The site on this HNH nuclease domain-containing protein posed a mixed chemical problem. Its helices and adjoining loops set isoleucine, valine and tryptophan side chains among glutamates and lysines, so a binder had to cover hydrophobic surface without stranding the charges around it. The binder was a nanobody, numbered here sequentially along its chain. All complexes described are computer models, and every binding outcome is a prediction drawn from them, not a measurement.

Target: MKYAKPKRINQVSKKRQEDNEIYKVIRQEFLSKEYNQKCFIEQCNKQATTIEHTRGRVGYADDWARENGITLFLDVRFWKPCCLEHNLELERNPELSKQYQLSRIHGGKKE

Starting nanobody: EVQLVESGGGVVQPGGSLRLSCVASRITITTYAMAWYRQTPGNQRDWLATINSRGTAKYADSVKGRFTVSRDNAKNTVYLQMNSLRPEDTALYYCRDFDYNYWGQGTLVTVSS

The two are predicted to dock like this:
């Protein structure tokens, strides 16, 4: 019967639960920075209220991140400040997403 | 180069207390979120606590009520007060910043009778 099939979001691992708690703390810090107040999309003048995860949220960006337990979700090298509207649009618009994918390659270094 | 230096580790009896310190150099951490992790041999680092620049903190379930993270921005330092220590708290303890992803070298805590 259908009652036995939980949604994916109902089976969150311990690691993901901990990452969510960390995220709650560091999200506010990131968005409080002077240089993160506006949406990163060119010509957008809206306040950033969310984070665009430019390489997604799942897995690890590189071996350094894996060794240090830094999932893509919390890998701030690939965070950009974003308004809600563009955050949703980037999921649905491959050309816009492609235009704004920033390459920051690992270890906290910039390319 | 930026450094985070942990100190305050040592050997303590079960039920005892220790206070760990993490001193930052070449960066000012007053606007950074900071965290404590620990690691045992052969395992990944385990998250313990995170504190933001305003003093808001979150804790892993395994340490809630026993560990307290705090900061002293005048000393550019983050602390981990560890109470009611248990043998399973034996580990190498690290601090981390979330802005630049620096880690310290770690300080060893051994809880043994």

In the starting model, the nanobody's CDR2 lay against target Val25 and Glu29, CDR3 reached Ile22, Ile26, Lys33 and Trp64, and CDR1 met Ile26, Glu29 and Lys33. Framework Trp47 covered target Glu18, Glu21 and Ile22. Each variant was made from the current lead, initially this design, and compared with it. All mutations are in the nanobody.

## Variant 1: K58R+N101Y

Lys58 in CDR2 formed a salt bridge with target Glu21 and lay against Val25, close to the like-charged Lys24. Asn101 in CDR3 rested on target Trp64. Predicted binding was essentially unchanged, and neither mutation was kept. Arg58 reproduced the lysine's contacts, while Tyr101 added target Ile70 and a hydrogen bond to the Leu74 backbone. Nanobody Asn52 also gained a hydrogen bond to target Gln28, but the extra contacts brought no net benefit.

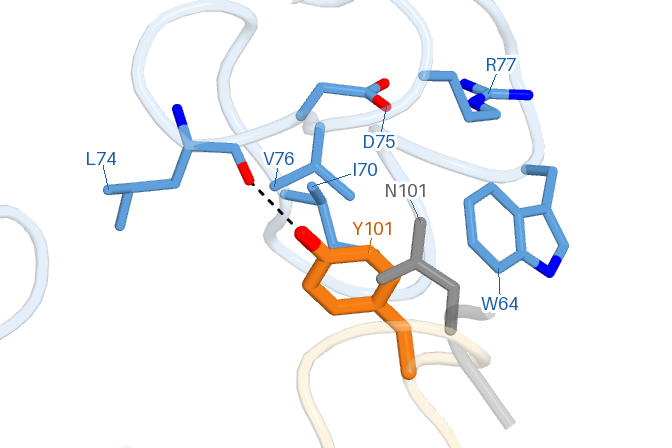
N101Y near target Trp64, Ile70 and Leu74, with the old side chain gray, the new one orange and target residues blue. Each close-up shows one of several predicted models, with close polar atoms joined by dashes; a bond that most other predictions lack is treated as absent in the text.

## Variant 2: R54Y+Y100D

Arg54 in CDR2 grazed target Gln28 and Ser32, and Tyr100 in CDR3 had no consistent partner. The result was a large predicted loss, with no reliable placement of the nanobody. Such sparse contacts do not explain it, although the shift toward negative charge may have been unfavorable near a glutamate-rich helix.

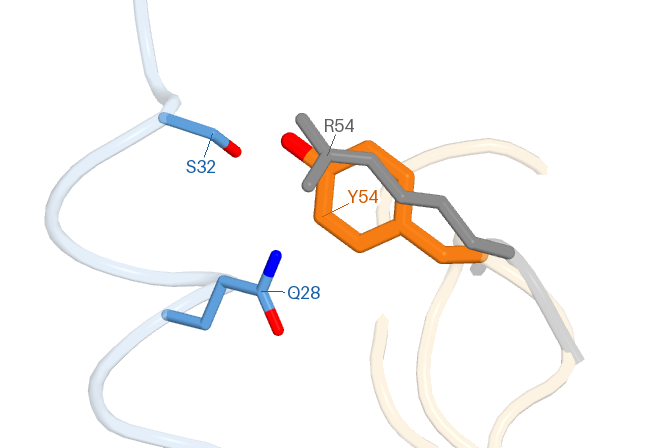
R54Y beside target Gln28 and Ser32, superposed on the lead's pose.

## Variant 3: N52L+S53Q

In CDR2, Asn52 lay against target Val25, while Ser53 hydrogen-bonded to Glu29 through both backbone and side chain. The modelled interface deteriorated sharply, and no dependable binding mode emerged. Leucine cannot hydrogen-bond through its side chain, and glutamine may be too long to replace serine's hydroxyl. Either could have unsettled the loop.

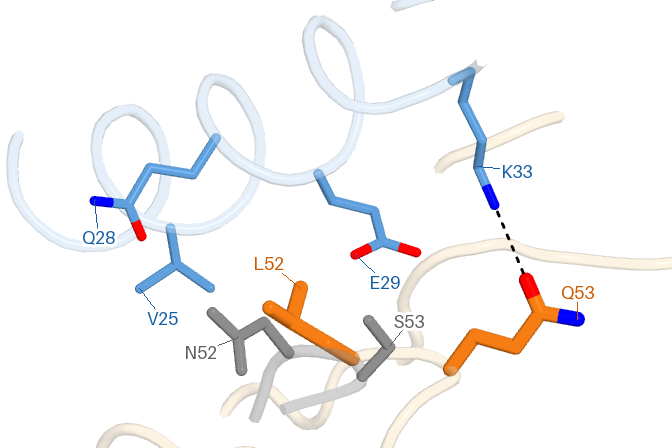
N52L+S53Q with target Val25, Gln28 and Glu29.

## Variant 4: Y32L

Tyr32 in CDR1 made only glancing contact with target Glu29 and Lys33. With leucine there, the modelled interface improved, and this variant became the current lead. Leu32 merely brushed Glu29, so no new contact accounts for the result. A smaller side chain may have let the neighboring loop residues settle more comfortably.

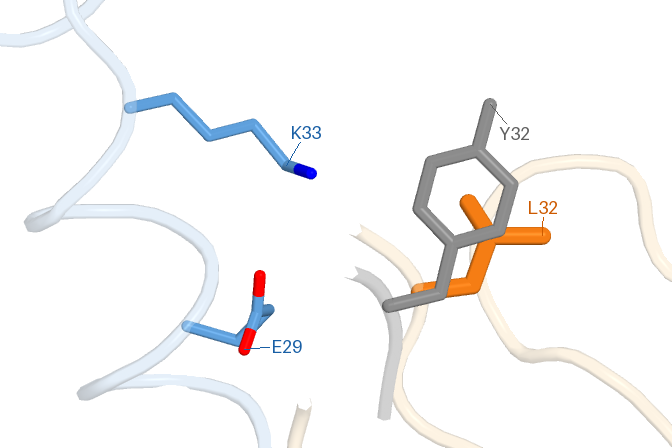
Y32L beside target Glu29 and Lys33.

## Variant 5: N101T

Asn101 was the CDR3 residue resting on target Trp64. Threonine gave much weaker predicted binding. It still touched Trp64, but the nanobody moved to a different pose. Since the larger tyrosine had been accommodated alongside K58R, the difficulty was perhaps threonine's branching next to the backbone, which could alter the loop's shape.

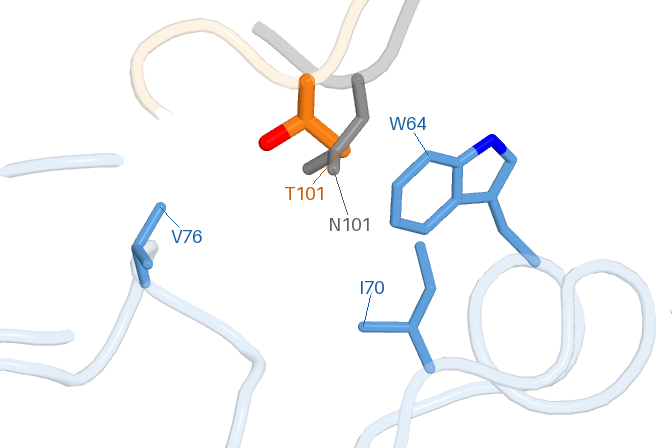
N101T with target Trp64, Ile70 and Val76.

## Variant 6: D99Y

Asp99 in CDR3 formed a salt bridge with target Lys33. Exchanging it for tyrosine produced a predicted loss. The ring found target Phe30 and Val76, and nanobody Arg96 came to rest against Ile70, but the salt bridge was gone. The added packing apparently did not repay the loss of the charge pair.

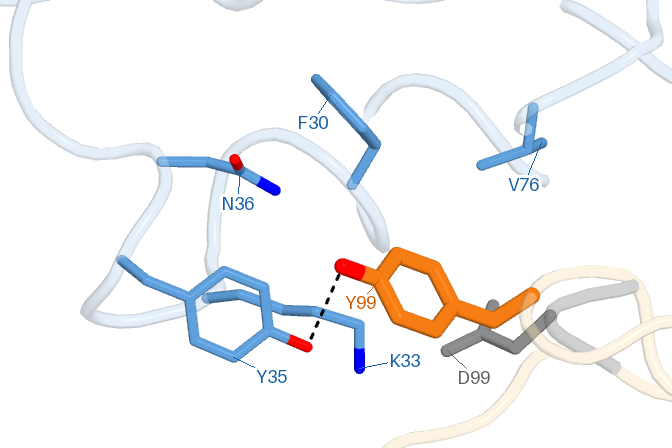
D99Y among target Phe30, Lys33 and Val76.

## Variant 7: L32I

Leu32 in CDR1, which brushed target Glu29, was replaced by its isomer. The modelled interface was about as good as before, and leucine stayed. Ile32 skimmed Glu29 and Lys33, while nanobody Arg96 leaned on target Ile70. This peripheral position seemed indifferent to where a medium-sized aliphatic side chain branched.

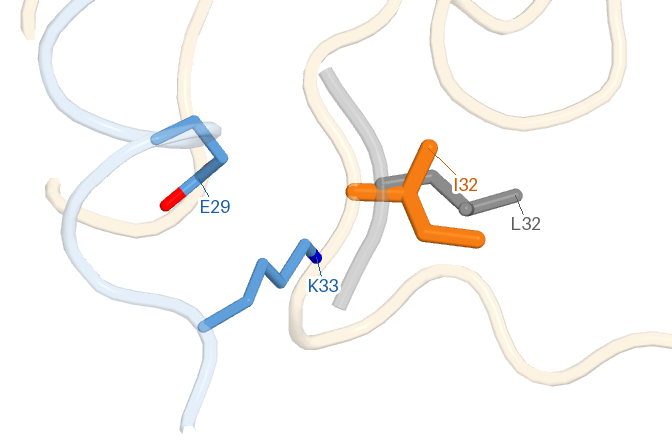
L32I near target Glu29 and Lys33.

## Variant 8: A57F+F98Y

Ala57 in CDR2 lay at the fringe of target Val25, and Phe98 in CDR3 covered Ile22 and Ile26. Together the mutations gave a predicted gain, and both joined Leu32 in the current lead. Tyr98 covered the same isoleucines, and Phe57 still only grazed Val25. The new hydrogen bonds were elsewhere, from nanobody Asn52 to the target's Val25 backbone and from Thr56 to Gln28. CDR2 may have become better seated, though neither mutation can be credited alone.

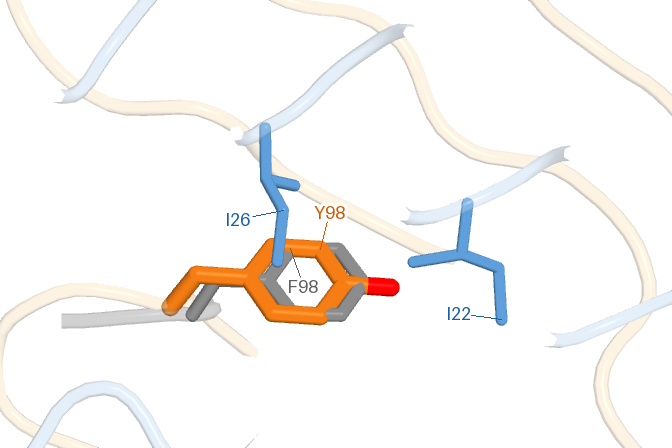
F98Y against target Ile22 and Ile26.

## Variant 9: S53N+D99N

Ser53 in CDR2 hydrogen-bonded to target Glu29, and Asp99 in CDR3 paired with Lys33. Predicted binding fell steeply, leaving the nanobody's position uncertain. Asn99 resembles aspartate in shape but lacks its charge, while Asn53 is bulkier than serine. Both polar anchors may therefore have been disturbed at once.

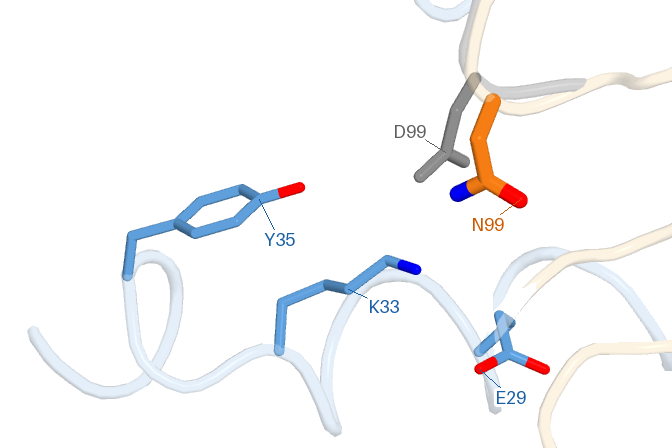
D99N near target Glu29, Lys33 and Tyr35, superposed on the lead's pose.

## Variant 10: F57T+Y98F

Phe57 in CDR2 lightly touched target Val25, and Tyr98 in CDR3 sat over Ile22 and Ile26. The modelled interface deteriorated, so the lead retained both. Phe98 still covered the isoleucines, whereas Thr57 had no lasting target contact. Because both positions again changed together, the value of the ring at 57 could not be separated from that of the hydroxyl at 98.

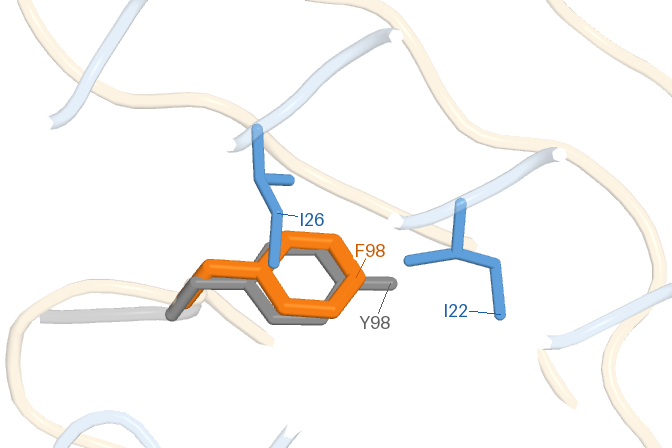
Y98F with target Ile22 and Ile26.

## Variant 11: T31F

Thr31 in CDR1 used its backbone to hydrogen-bond to target Lys33. Phenylalanine brought a large predicted loss. The nanobody shifted on the target, and Phe31 found no stable partner. A backbone bond need not depend on the side chain, but a bulky hydrophobic ring may have been incompatible with the loop placement that allowed it.

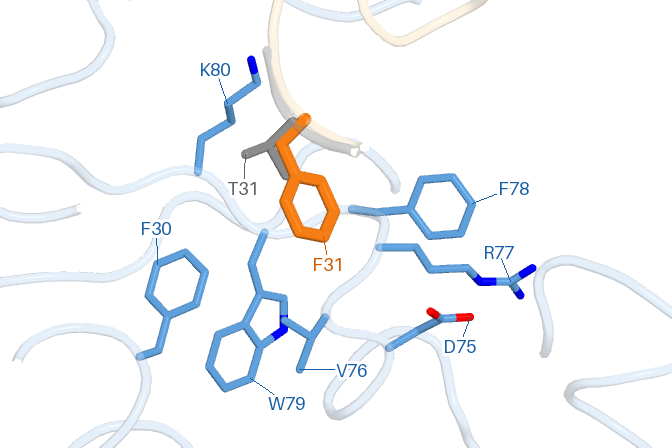
T31F with target Phe30 and the stretch from Asp75 to Lys80, the lead superposed on the variant's pose.

## Variant 12: T31K+A33F

In CDR1, Thr31 made the backbone bond to target Lys33, and Ala33 fitted against Ile26 and Glu29. Binding was predicted to be far weaker, and the model offered no trustworthy pose. A phenyl ring probably could not fit where alanine's methyl met the helix, and Lys31 may also have been repelled by the target lysine.

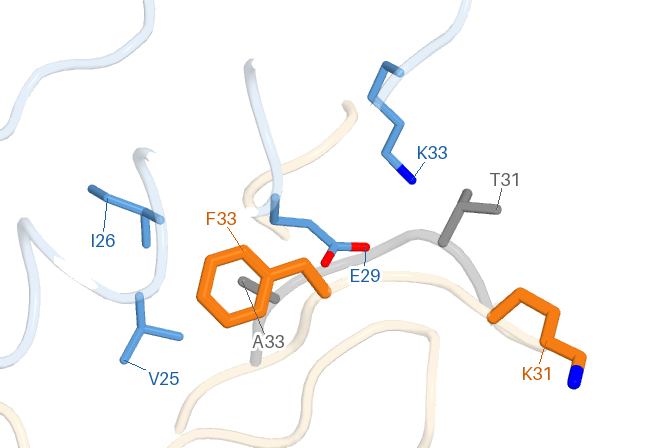
T31K+A33F with target Ile26, Glu29 and Lys33.

## Variant 13: T50D+S53G

Thr50 in CDR2 pressed against target Val25, and Ser53 held Glu29. A severe predicted loss followed, with no well-defined complex. Aspartate would put a charge against hydrophobic surface, near the like-charged target Glu21, while glycine would remove the serine hydroxyl and loosen the loop. Either is a plausible cause.

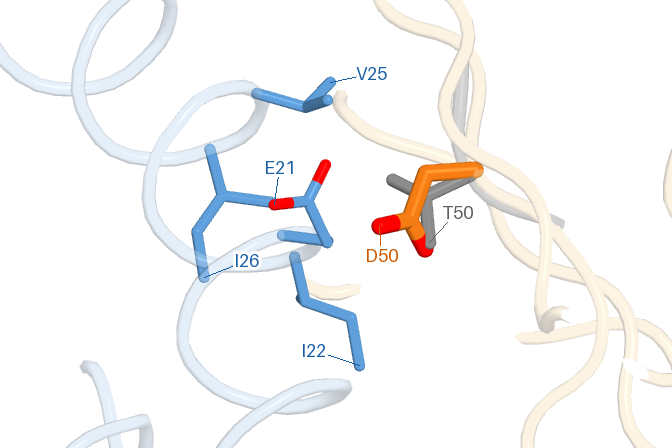
T50D near target Glu21, Ile22 and Val25, superposed on the lead's pose.

## Variant 14: N101D

Asn101 in CDR3, lying on target Trp64, was exchanged for its charged counterpart. The modelled interface deteriorated badly, and the nanobody could not be placed with confidence. With shape almost conserved, charge was the likely culprit, since a carboxylate is costly to strip of water against an aromatic surface.

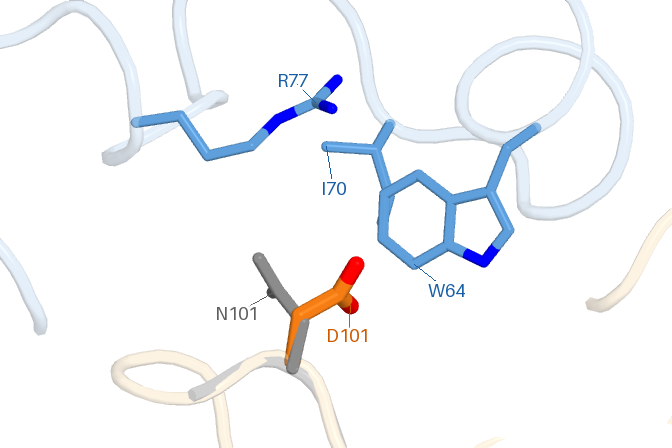
N101D near target Trp64, Ile70 and Arg77, superposed on the lead's pose.

## Variant 15: N52Q+T56S

In CDR2, Asn52 touched target Val25 and Glu29 and hydrogen-bonded to Gln28 and the Val25 backbone. Thr56 also bonded to Gln28. Predicted binding was much weaker. Gln52 preserved the hydrogen bonds but lost the packing against Glu29, and Ser56 no longer held the target. These chemically conservative changes suggest that the loop depended on exact side-chain length and shape.

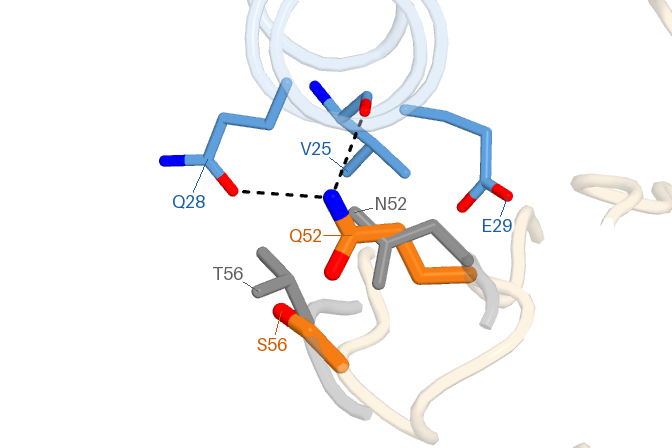
N52Q+T56S with target Val25, Gln28 and Glu29.

## Variant 16: I51Q+R96E

Ile51 in CDR2 and Arg96 in CDR3 had marginal contacts with target Val25 and Ile70, respectively. The pair caused a large predicted loss and left the pose unresolved. Those contacts explain little. Ile51 usually points into a nanobody's core, where glutamine could disturb the fold, and the charge reversal at 96 may have been unfavorable near the acidic helix.

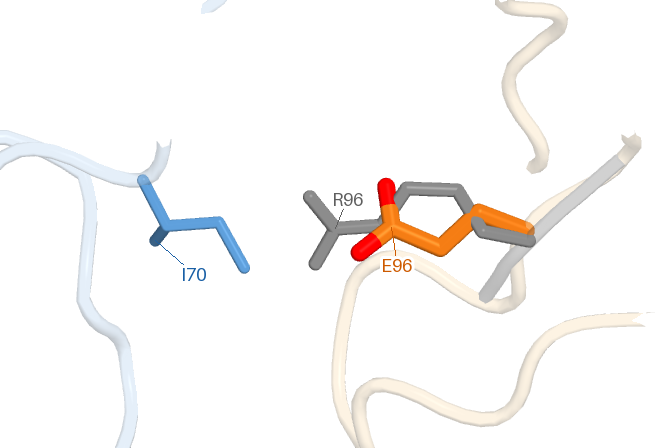
R96E near target Ile70, superposed on the lead's pose.

## Variant 17: Y98S

Tyr98 in CDR3 spanned target Ile22 and Ile26. With serine, predicted binding weakened drastically and no convincing pose remained. Serine keeps a hydroxyl but cannot cover the isoleucines. As both phenylalanine and tyrosine had supported this contact, the large hydrophobic ring was probably what mattered most.

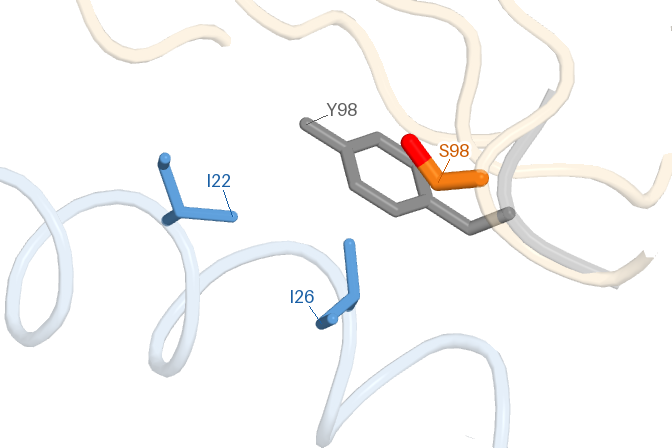
Y98S facing target Ile22 and Ile26, superposed on the lead's pose.

## Variant 18: T31Q

Here the CDR1 threonine whose backbone bonded to target Lys33 became glutamine. There was no appreciable predicted gain or loss, and Thr31 was retained. Gln31 kept the same backbone bond. Unlike phenylalanine, a flexible, neutral polar side chain could apparently be accommodated without displacing the loop.

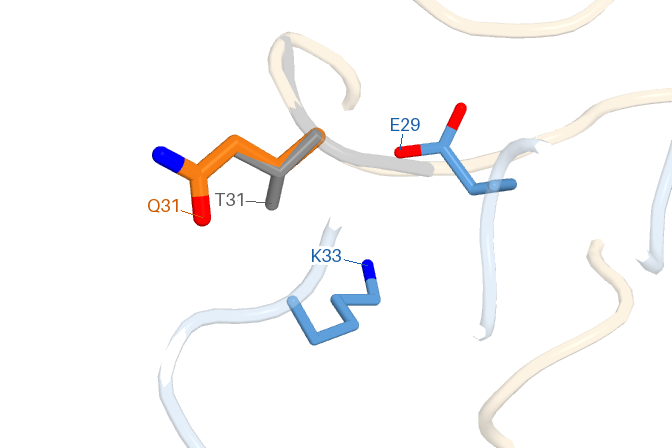
T31Q beside target Glu29 and Lys33.

## Variant 19: I51V+N52R

Ile51 skirted target Val25, while Asn52 tied CDR2 to Val25, Gln28 and Glu29. The modelled interface deteriorated greatly, with no credible docking arrangement. Arginine was probably too long for the space asparagine filled, despite the nearby glutamate, although a contribution from Val51 cannot be excluded.

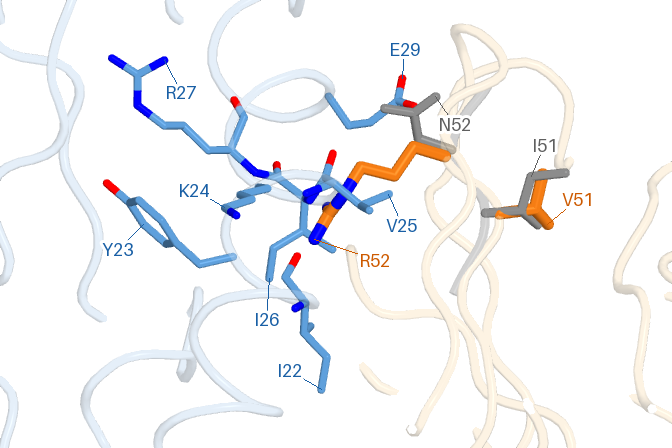
I51V+N52R along the target helix from Ile22 to Glu29, superposed on the lead's pose.

## What the target wants from a binder

The best design was variant 8, carrying Y32L+A57F+F98Y. Its interface was modelled with confidence, and its predicted binding was far stronger than that of the starting nanobody.

Final nanobody: EVQLVESGGGVVQPGGSLRLSCVASRITITTLAMAWYRQTPGNQRDWLATINSRGTFKYADSVKGRFTVSRDNAKNTVYLQMNSLRPEDTALYYCRDYDYNYWGQGTLVTVSS

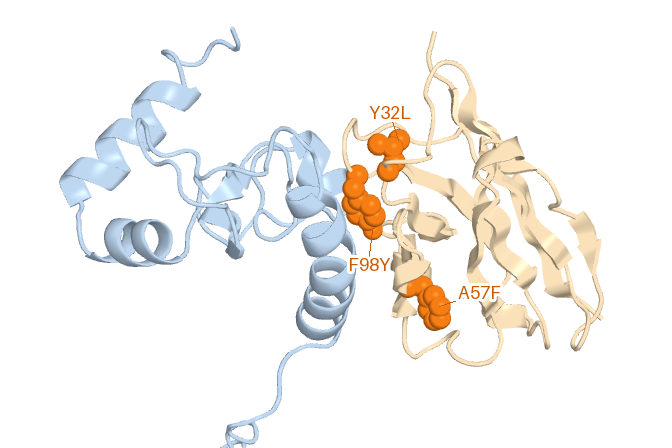
The final complex, with the target pale blue, the nanobody pale orange and the side chains that differ from the start shown as orange spheres.

The predictions favor close coverage of the target's Ile22, Val25 and Ile26. An aromatic ring at nanobody position 98 had the clearest support. Around it lay the compact, uncharged Ala33 and Thr50, which were changed only in paired mutations, and framework Trp47, which was never varied.

Along the polar border, they favor short hydrogen-bonding residues in CDR2, with Asn52, Ser53 and Thr56 meeting target Gln28, Glu29 and the Val25 backbone. The evidence applies to this group as a whole, since none was changed alone. They also favor an acid at 99 for target Lys33, and either base at 58 kept the salt bridge to Glu21. Position 31 accepted threonine or glutamine, and position 101 suited asparagine against target Trp64, with tyrosine tolerated alongside K58R.

The predicted gains came from leucine at the peripheral position 32, where isoleucine served about as well, and from Phe57 and Tyr98 together. The models argue against shrinking 98, trading the acid at 99 for extra packing, placing phenylalanine at 31 or putting threonine or aspartate at 101. Longer side chains at 52 and 53, bulk at 33 and added negative charge also appeared only in variants with much weaker predicted binding.